Editing a minibinder against a WbqC-like protein

The binder covers a mixed surface of a WbqC-like protein: a stretch of strands, a neighbouring helix, and loops bearing both positive and negative charges.

Target sequence: MAGHQFENAILIESQYFPNIFYYKTLINSDILLIERYEHYQKMSFRNRCYVAGPNGRILLSVPLTHGKNQRTVVKDVKISYDEKWQDLHFKTLLSAYRRSPWFEYFEDQLAALFSQKFTYLLDWNMACFEWVNKRINVTTPVSLTESYRGASELEAGITDMRGTLLPANMESYGEQLPGYTQVFGERTGFLPNLSILDLLFNEGKNCLAHLK

Starting binder: DDDEERFIRDLEKELRSAMDKLQKAASSSSSSGASEASPLQTIESLIAILALANPRFSDDLFEEAFFAVRQVADEFDIDDDDVSRWRKAMRSFR

Folding the sequences together gives this model.
């Protein structure tokens, strides 16, 4: 950080294709600080996201070499390739979003992303995050932390959001978000606060309007 | 031989039905704890179906079946040892 004082900095963990509320937070902050030195926590969006399916939301979960109960520092968490998870995640996205307005425009680029193998979960999450940010023109600065700091150690102007955006509370945060047309909406009703991918494939270049 | 192909198609239909039940269990926020079909019973059904059709299921279909199991395991915080045991059991039929 080049010595600037930030009035609204957000400290939060990296997530796999974060949900729309995460992105609303990003767009409306001065800077996003990605926590890299905390311990991994299960039942979180650190390795999983929800997308839309014909019977409701579908969980995409990145498998980890030591399973979901590990207490490894998040920068050191490794992805397992015992499962063909990248092929299955991409096929799920293709099947779920092929009839969306924008999936076709991103399909080849998304396939290229899913063909890249990463050892560490954090690196995969950041690749996915940067992939989306480029395509929706996010201009908010994003930086990785260099050490672990507890909430009492944070400077004024940093809001600690680590561990606050969880699967268990995703729908309540969805109440603060505008609706939009989803591929399966007539069948399932509107599914709130899914992965940013749902918004990207349904709204394309209009994503930022929904996040402000 | 035609009878065998029909038998395999019927098993594949049952496998896909069981996978759909797992996906519904994993994705439903309105599922009732008292009336919810047991995810474990559905996983055991998948294992039995795979055992009956070994080695006639494609690698892709096996991976789809385990993906459905993984969704349940992740949604309901099932012990990783159980998940590993299930994968090993399902793979032994391939």
């Amino acid at each position: 950080m080049a010595g600037h004082q930030f009035e609204n900095a957000i400290l939060i963990e990296s997530q796999y294709f974060p949900n729309i509320f995460y992105y609303k937070t990003l767009i409306n902050s001065d800077i996003l600080l990605i926590e890299r030195y905390e311990h991994y926590q299960k039942m979180s969006f650190r390795n999983r996201c929800y997308v839309a399916g014909p019977n409701g939301r579908i969980l995409l979960s990145v498998p980890l070499t030591h399973g979901k109960n590990q207490r490894t520092v998040v920068k050191d968490v490794k992805i397992s390739y015992d499962e063909k998870w990248q092929d299955l995640h991409f096929k799920t996205l293709l099947s779920a979003y092929r009839r969306s307005p924008w999936f076709e425009y991103f399909e080849d680029q998304l396939a290229a992303l899913f063909s890249q193998k990463f050892t560490y979960l954090l690196d995969w999450n950041m690749a996915c995050f940067e992939w989306v940010n480029k395509r929706i023109n996010v201009t908010t600065p994003v930086s990785l932390t260099e050490s672990y700091r507890g909430a009492s150690e944070l400077e004024a102007g940093i809001t600690d959001m680590r561990g606050t955006l969880l699967p268990a509370n995703m729908e309540s945060y969805g109440e603060q978000l505008p609706g939009y047309t989803q591929v399966f909406g007539e069948r399932t009703g509107f599914l709130p606060n899914l992965s940013i991918l749902d918004l990207l494939f349904n709204e394309g270049k209009n994503c930022l309007a929904h996040l402000k | 031989d035609d009878d065998e192909e029909r038998f395999i198609r019927d098993l594949e239909k049952e496998l896909r039905s069981a996978m759909d039940k797992l996906q519904k269990a994993a994705s439903s926020s309105s599922s009732s704890g008292a009336s919810e079909a047991s995810p474990l019973q559905t996983i055991e059904s998948l294992i039995a179906i795979l055992a009956l059709a070994n080695p006639r299921f494609s690698d892709d279909l096996f991976e789809e079946a385990f993906f459905a199991v993984r969704q349940v395991a992740d949604e309901f915080d099932i012990d990783d040892d159980d998940v590993s045991r299930w994968r090993k059991a399902m793979r032994s039929f391939r």

All structures and binding outcomes here are computer predictions, not measurements. Each trial edits the working design, the best binder so far, and is compared with it.

Trial 1. Binder S29, in helix 1, only grazes target E171. Is the S29→L variant predicted to lose affinity?

Result: No, it gains a great deal of predicted affinity and joins the working design. The leucine has no lasting target contact, but binder S27 and Q71 gain hydrogen bonds to the backbone of target N55 and L59, respectively. The effect may be indirect, since leucine favors a helix more than serine does.

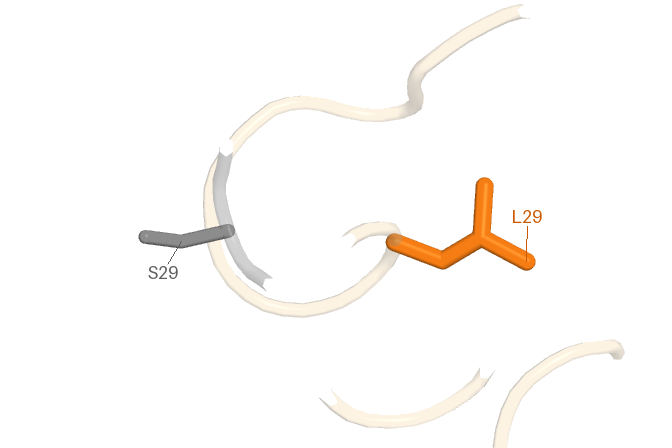
S29→L, old binder overlaid on the new pose, with the old side chain gray, the new one orange, and no target residue (blue in these close-ups) near enough to draw. Dashes in these pictures mark polar contacts in a single prediction; some don't hold up in repeat predictions, and the text doesn't count them.

Trial 2. In binder helix 3, F67 rests against target L88 and H89, while E75 lies on target Y50 and L59 and hydrogen-bonds to Y50. How does F67→Y + E75→K alter the interaction?

Result: The predicted interaction is greatly diminished, and no reliable pose emerges. Lysine cannot accept a hydrogen bond as glutamate does, and tyrosine adds a hydroxyl to accommodate; either could contribute.

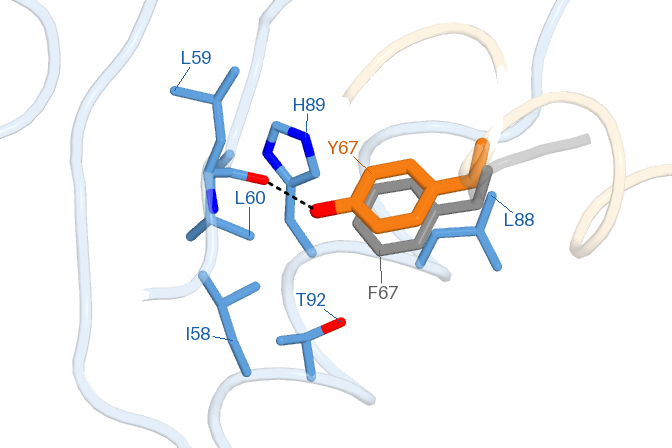
F67→Y with target residues including L88, H89 and T92.

Trial 3. Binder K24, in helix 1, leans on target N55. Binder loop residue D77 touches target M43 and forms salt bridges with K42 and K68. Does K24→R + D77→N tend to improve or spoil binding?

Result: It tends to spoil predicted binding. The arginine hydrogen-bonds to N55 but nears the like charge of target R187, and the neutral asparagine keeps only M43. Repulsion and lost salt bridges are both plausible causes.

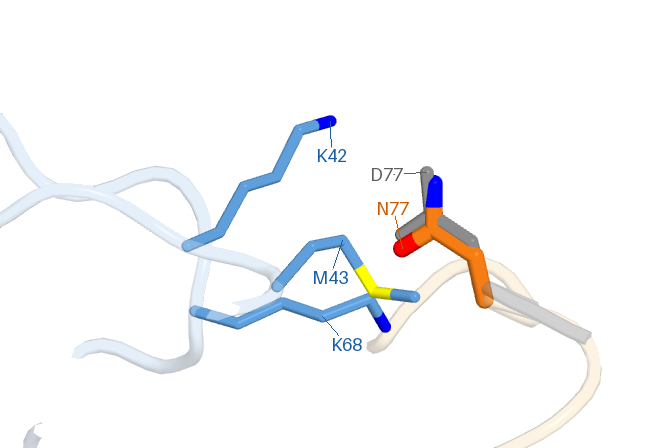
D77→N with target K42, M43 and K68.

Trial 4. Binder S30, in helix 1, has no lasting target contact, and F66, in helix 3, sits against target E83. Does S30→I + F66→R confer improved recognition?

Result: No, predicted recognition worsens sharply. Neither new residue settles on the target, although arginine could in principle pair with E83. Binder E63 also leaves target K84, and F67 leaves H89. Losing the ring may loosen this patch, but the edits are not separated.

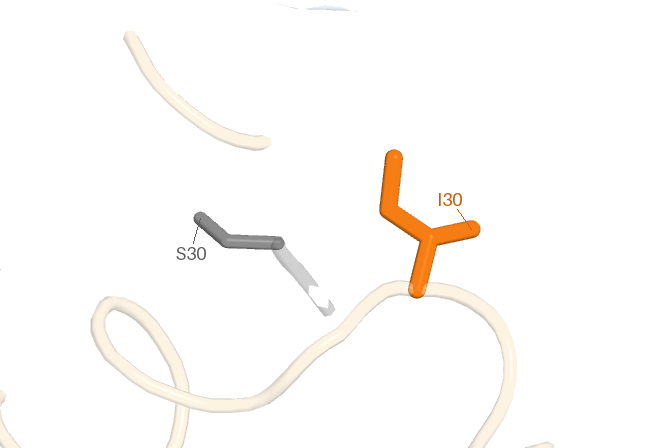
S30→I, old binder overlaid on the new pose, with no target residue near enough to draw.

Trial 5. Binder F67 lies against L88 and H89 of the target helix. Should F67→Y alone go into an affinity-maturation round?

Result: No, it is predicted to undermine binding. Tyrosine keeps those contacts and adds a hydrogen bond to target T92, which perhaps fails to repay the cost of taking its hydroxyl out of water. The loss is smaller than in trial 2, suggesting that E75→K did further harm there.

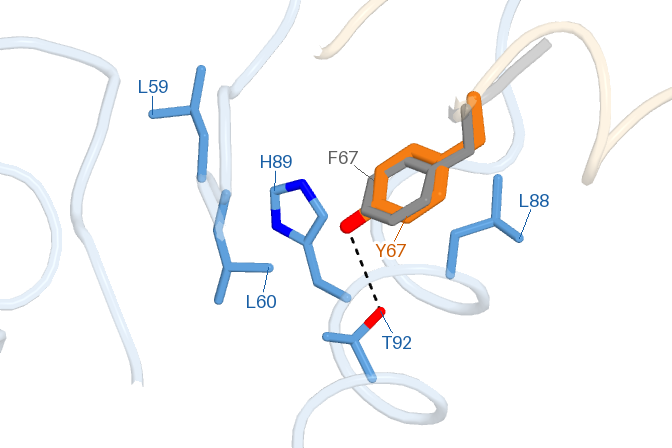
F67→Y with target residues including L88, H89 and T92.

Trial 6. In binder helix 3, E64 brushes target L88, while D74 hydrogen-bonds to target S61 and, through its own backbone, to R48. Does E64→D + D74→I gain or lose affinity?

Result: It loses much predicted affinity. D64 still brushes L88, but I74 trades the hydrogen bonds for contact with target M43, R48 and P167. The binder shifts, and its E63 nears the like charge of target E83. A lost polar anchor at 74 is the likelier cause.

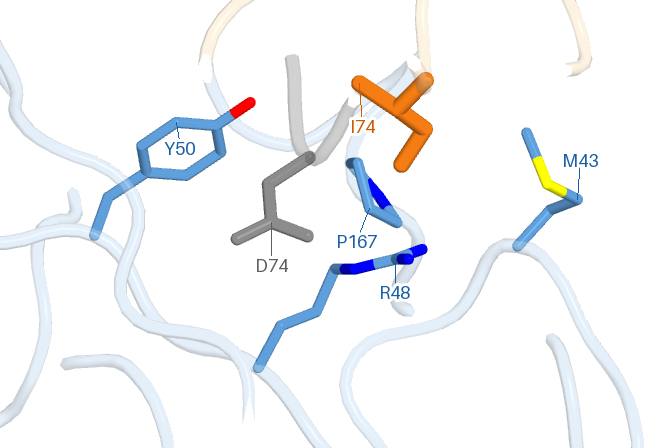
D74→I, old binder overlaid on the new pose, with target M43, R48, Y50 and P167.

Trial 7. The ring of binder F66 rests on E83 in a target loop. Does the F66→L variant lose affinity?

Result: Yes, predicted affinity is lost. Leucine makes no lasting target contact, and binder D80 and R87 lose hydrogen bonds to the target backbone. Hydrophobicity alone seems insufficient; the shape of the ring probably matters.

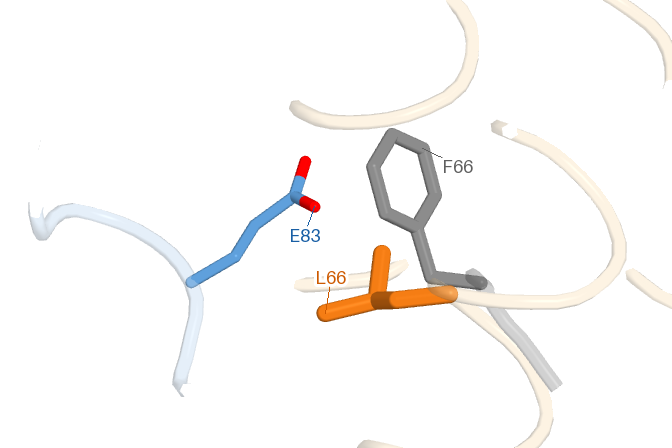
F66→L with target E83.

Trial 8. Binder E63, in helix 3, lies along target K84. Binder D80, in helix 4, touches target G67 and hydrogen-bonds to the backbone of K68. How does E63→D + D80→E alter the interaction?

Result: The modelled interaction is diminished. D63 gains a salt bridge with K84 and contact with target L88, but the longer E80 only skims G67 and K68. Both charges are conserved, so side-chain length probably matters at one site or both.

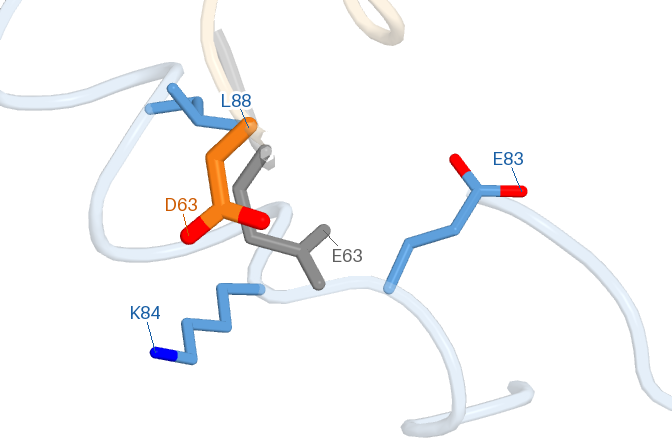
E63→D with target E83, K84 and L88.

Trial 9. Binder S30 has no persistent partner on the target. Does S30→E tend to improve or spoil binding?

Result: It seems to do neither in the prediction, and serine stays. Glutamate finds no steady partner either, so its charge probably remains in solvent.

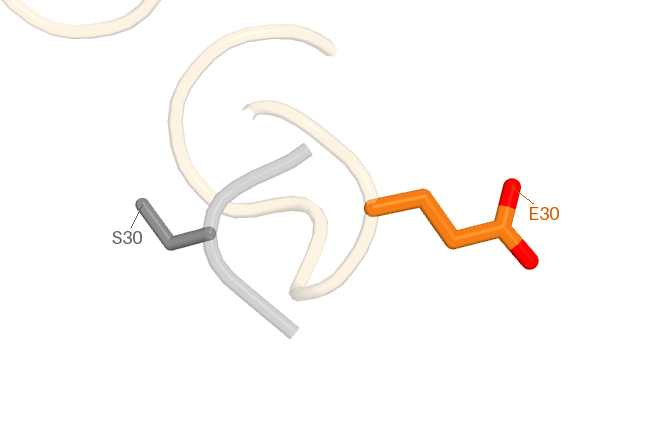
S30→E, old binder overlaid on the new pose, with no target residue near enough to draw.

Trial 10. Binder D74 hydrogen-bonds to R48 and S61 on the target strands. Does D74→V confer improved recognition?

Result: No, predicted recognition is far worse. Valine touches target R48 and L59 without those hydrogen bonds, and binder S27, F67 and D77 also lose contacts. This lone edit supports the idea that nonpolar packing cannot replace the aspartate's polar fit.

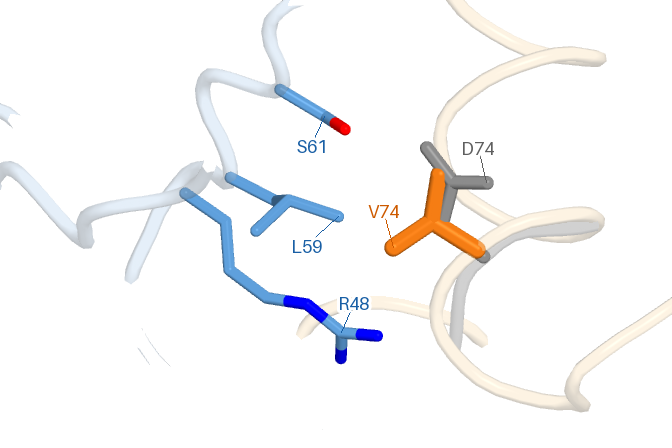
D74→V with target R48, L59 and S61.

Trial 11. Binder F66 presses against target E83. Should F66→Y go into an affinity-maturation round?

Result: No, it is predicted to undermine binding severely, leaving no dependable pose. With no contacts to inspect, the cause is uncertain, but together with leucine and arginine it suggests a site closely fitted to a plain phenyl ring.

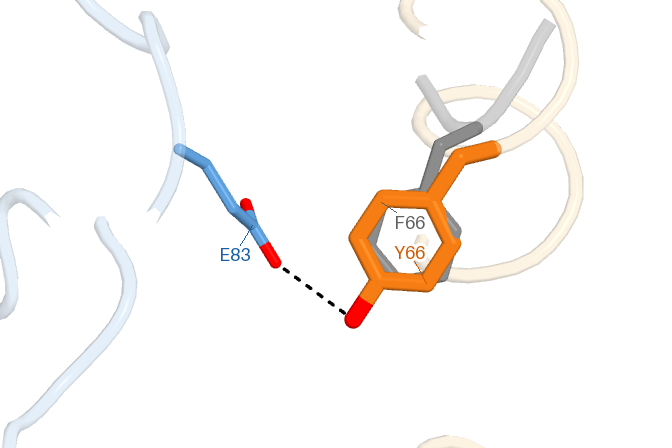
F66→Y with target E83.

Trial 12. Binder D77 pairs with target K42 and K68 and touches M43, while D80 holds the target backbone at K68 beside G67. Does D77→E + D80→E gain or lose affinity?

Result: It loses heavily in predicted affinity, and the binder's placement becomes uncertain. Each acid keeps its charge but grows by a methylene, which may misplace the carboxylates against these lysine-bearing loops. Neither edit can be blamed individually.

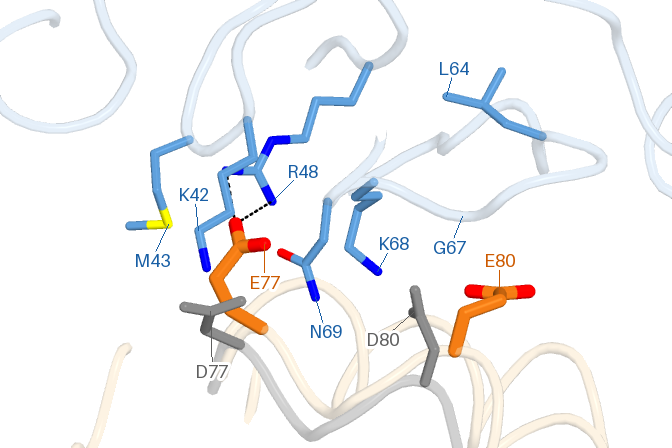
D77→E + D80→E with target residues including K42, M43, G67 and K68.

Trial 13. Binder D74 makes polar contacts with target R48 and S61. Does the D74→Y variant lose affinity?

Result: Yes, much predicted affinity is lost. Tyrosine hydrogen-bonds to the backbone of target M43 and lies against M43, R48 and P167. The binder shifts, pulling its E63, F66 and F67 off target K84, E83 and H89. Like isoleucine and valine, tyrosine seems unable to reproduce the aspartate's anchoring.

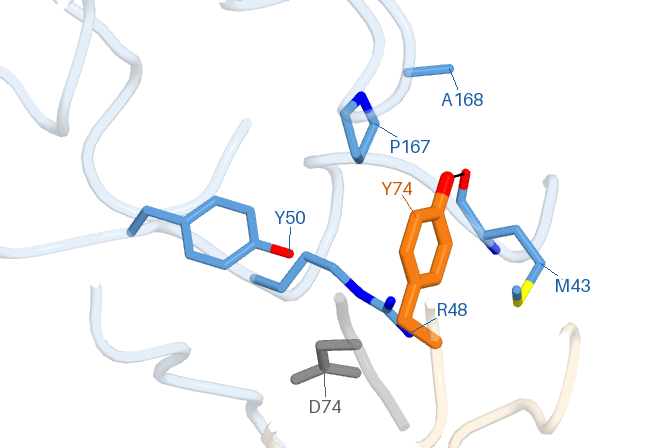
D74→Y, old binder overlaid on the new pose, with target residues including M43, R48 and P167.

Trial 14. Binder E63 runs alongside target K84. How does E63→I alter the interaction?

Result: The predicted interaction is greatly diminished, with no trustworthy pose. Isoleucine removes a negative charge beside the lysine and puts a branched, nonpolar group in its place, which probably suits this charged loop poorly.

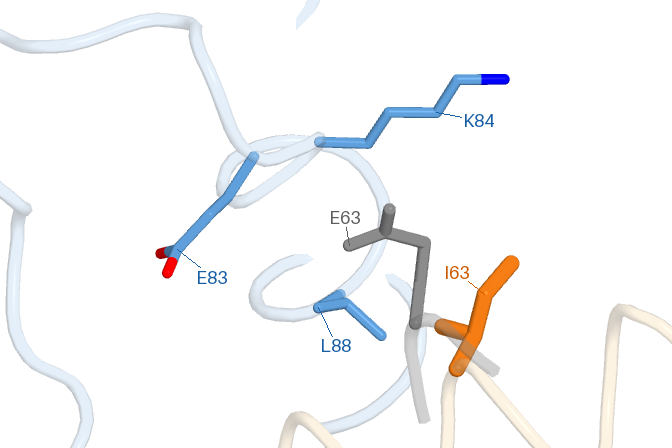
E63→I with target E83, K84 and L88.

Trial 15. Binder E63 contacts target K84, and D80 contacts target G67 and K68. Does E63→R + D80→E tend to improve or spoil binding?

Result: It spoils predicted binding badly, and no convincing pose forms. Trial 8 also contains D80→E but loses less with aspartate at 63, so the arginine may add harm by facing K84 with a like charge.

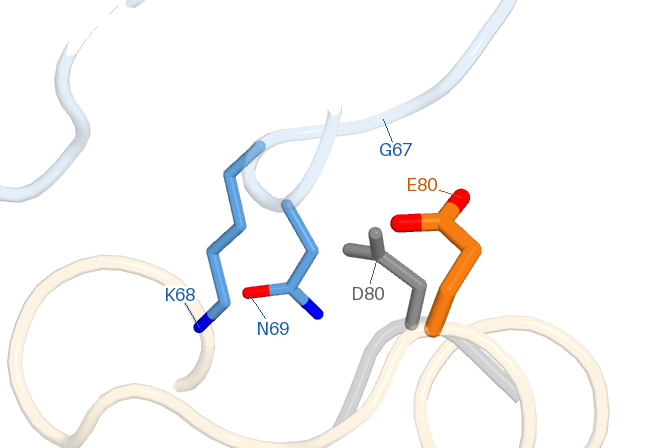
D80→E with target G67, K68 and N69.

Trial 16. Neither binder S31, in helix 1, nor F62, in helix 3, has a lasting target contact. Does S31→R + F62→V confer improved recognition?

Result: Yes, predicted recognition improves, and both edits join the working design. R31 just reaches target N55 and G56, and V62 has no steady partner. Farther away, binder R87 and R91 gain salt bridges with target D82. Helix 4 may be better seated, but the contacts do not reveal which edit is responsible.

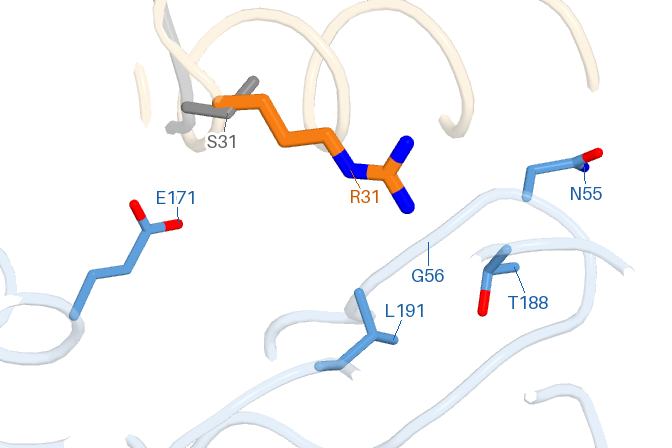
S31→R with target residues including N55, G56 and E171.

Trial 17. Binder Q71, in helix 3, hydrogen-bonds to the backbone of L59 on a target strand. Should Q71→V go into an affinity-maturation round?

Result: No, it is predicted to undermine binding severely, and the pose becomes unreliable. Valine's side chain cannot make that bond and is less suited to a helix; both could matter.

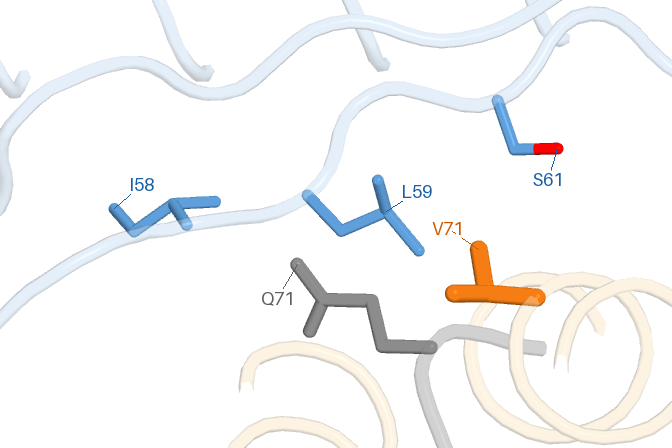
Q71→V with target I58, L59 and S61.

Trial 18. Binder F67 rests on target L88 and H89, and E75 hydrogen-bonds to target Y50 while lying against it and L59. Does F67→Y + E75→H gain or lose affinity?

Result: It loses much predicted affinity. Y67 keeps its packing and hydrogen-bonds to target H89 and the L59 backbone, but H75 only skims Y50 and its neighbours, and the salt bridges to target D82 vanish. Tyrosine alone cost less, in the earlier working design, so losing E75 probably adds to the damage.

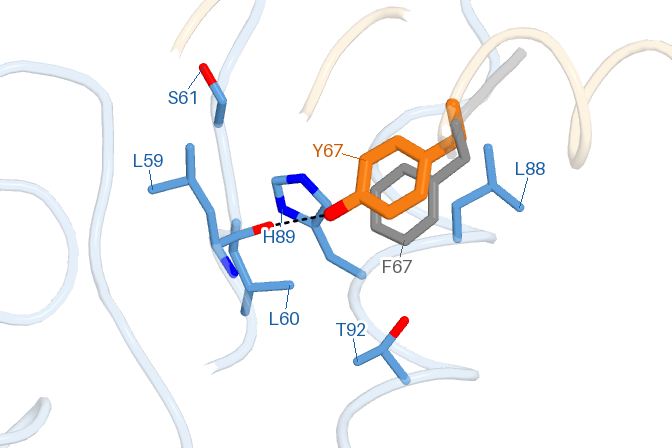
F67→Y with target residues including L59, L88 and H89.

The best design overall comes from trial 16 and carries S29→L + S31→R + F62→V. Its modelled interface is confident, and its predicted binding is far better than the start's.

Final binder: DDDEERFIRDLEKELRSAMDKLQKAASSLSRSGASEASPLQTIESLIAILALANPRFSDDLVEEAFFAVRQVADEFDIDDDDVSRWRKAMRSFR

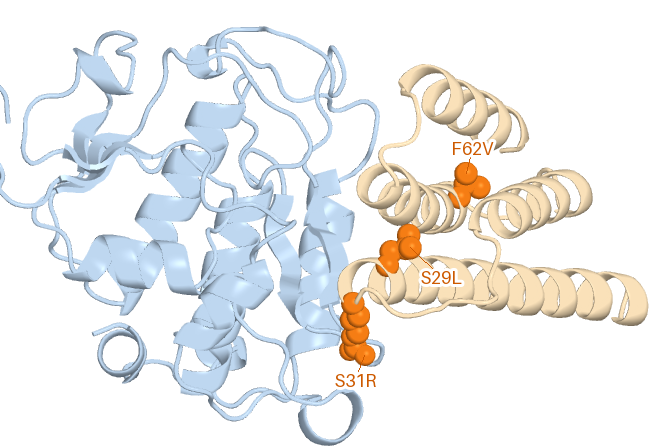
The final complex, with the target pale blue, the binder pale orange, and side chains that differ from the start as orange spheres.

The predictions favor an interface carried by binder helix 3. They call for phenylalanines at 66 and 67 against target E83, L88 and H89, glutamate at 63 beside target K84, glutamine at 71 for the target L59 backbone, and aspartate at 74 for target R48 and S61. Paired edits suggest, less firmly, keeping glutamate at 75 for target Y50 and short acids at 77 and 80 for target K42 and K68. Around this core, binder helix 1 offers polar groups to target N55 and R57, and binder arginines 70, 87 and 91 pair with target E83 and D82.

The predictions disfavor tyrosine in place of either interface phenylalanine, nonpolar replacements at 63, 71 or 74, and probably positive charge at 63 or 75. An added hydrogen bond does not guarantee a benefit. The predicted gains come from positions with little direct target contact, with leucine at 29 and the pairing of arginine at 31 with valine at 62, while the core side chains stay in place.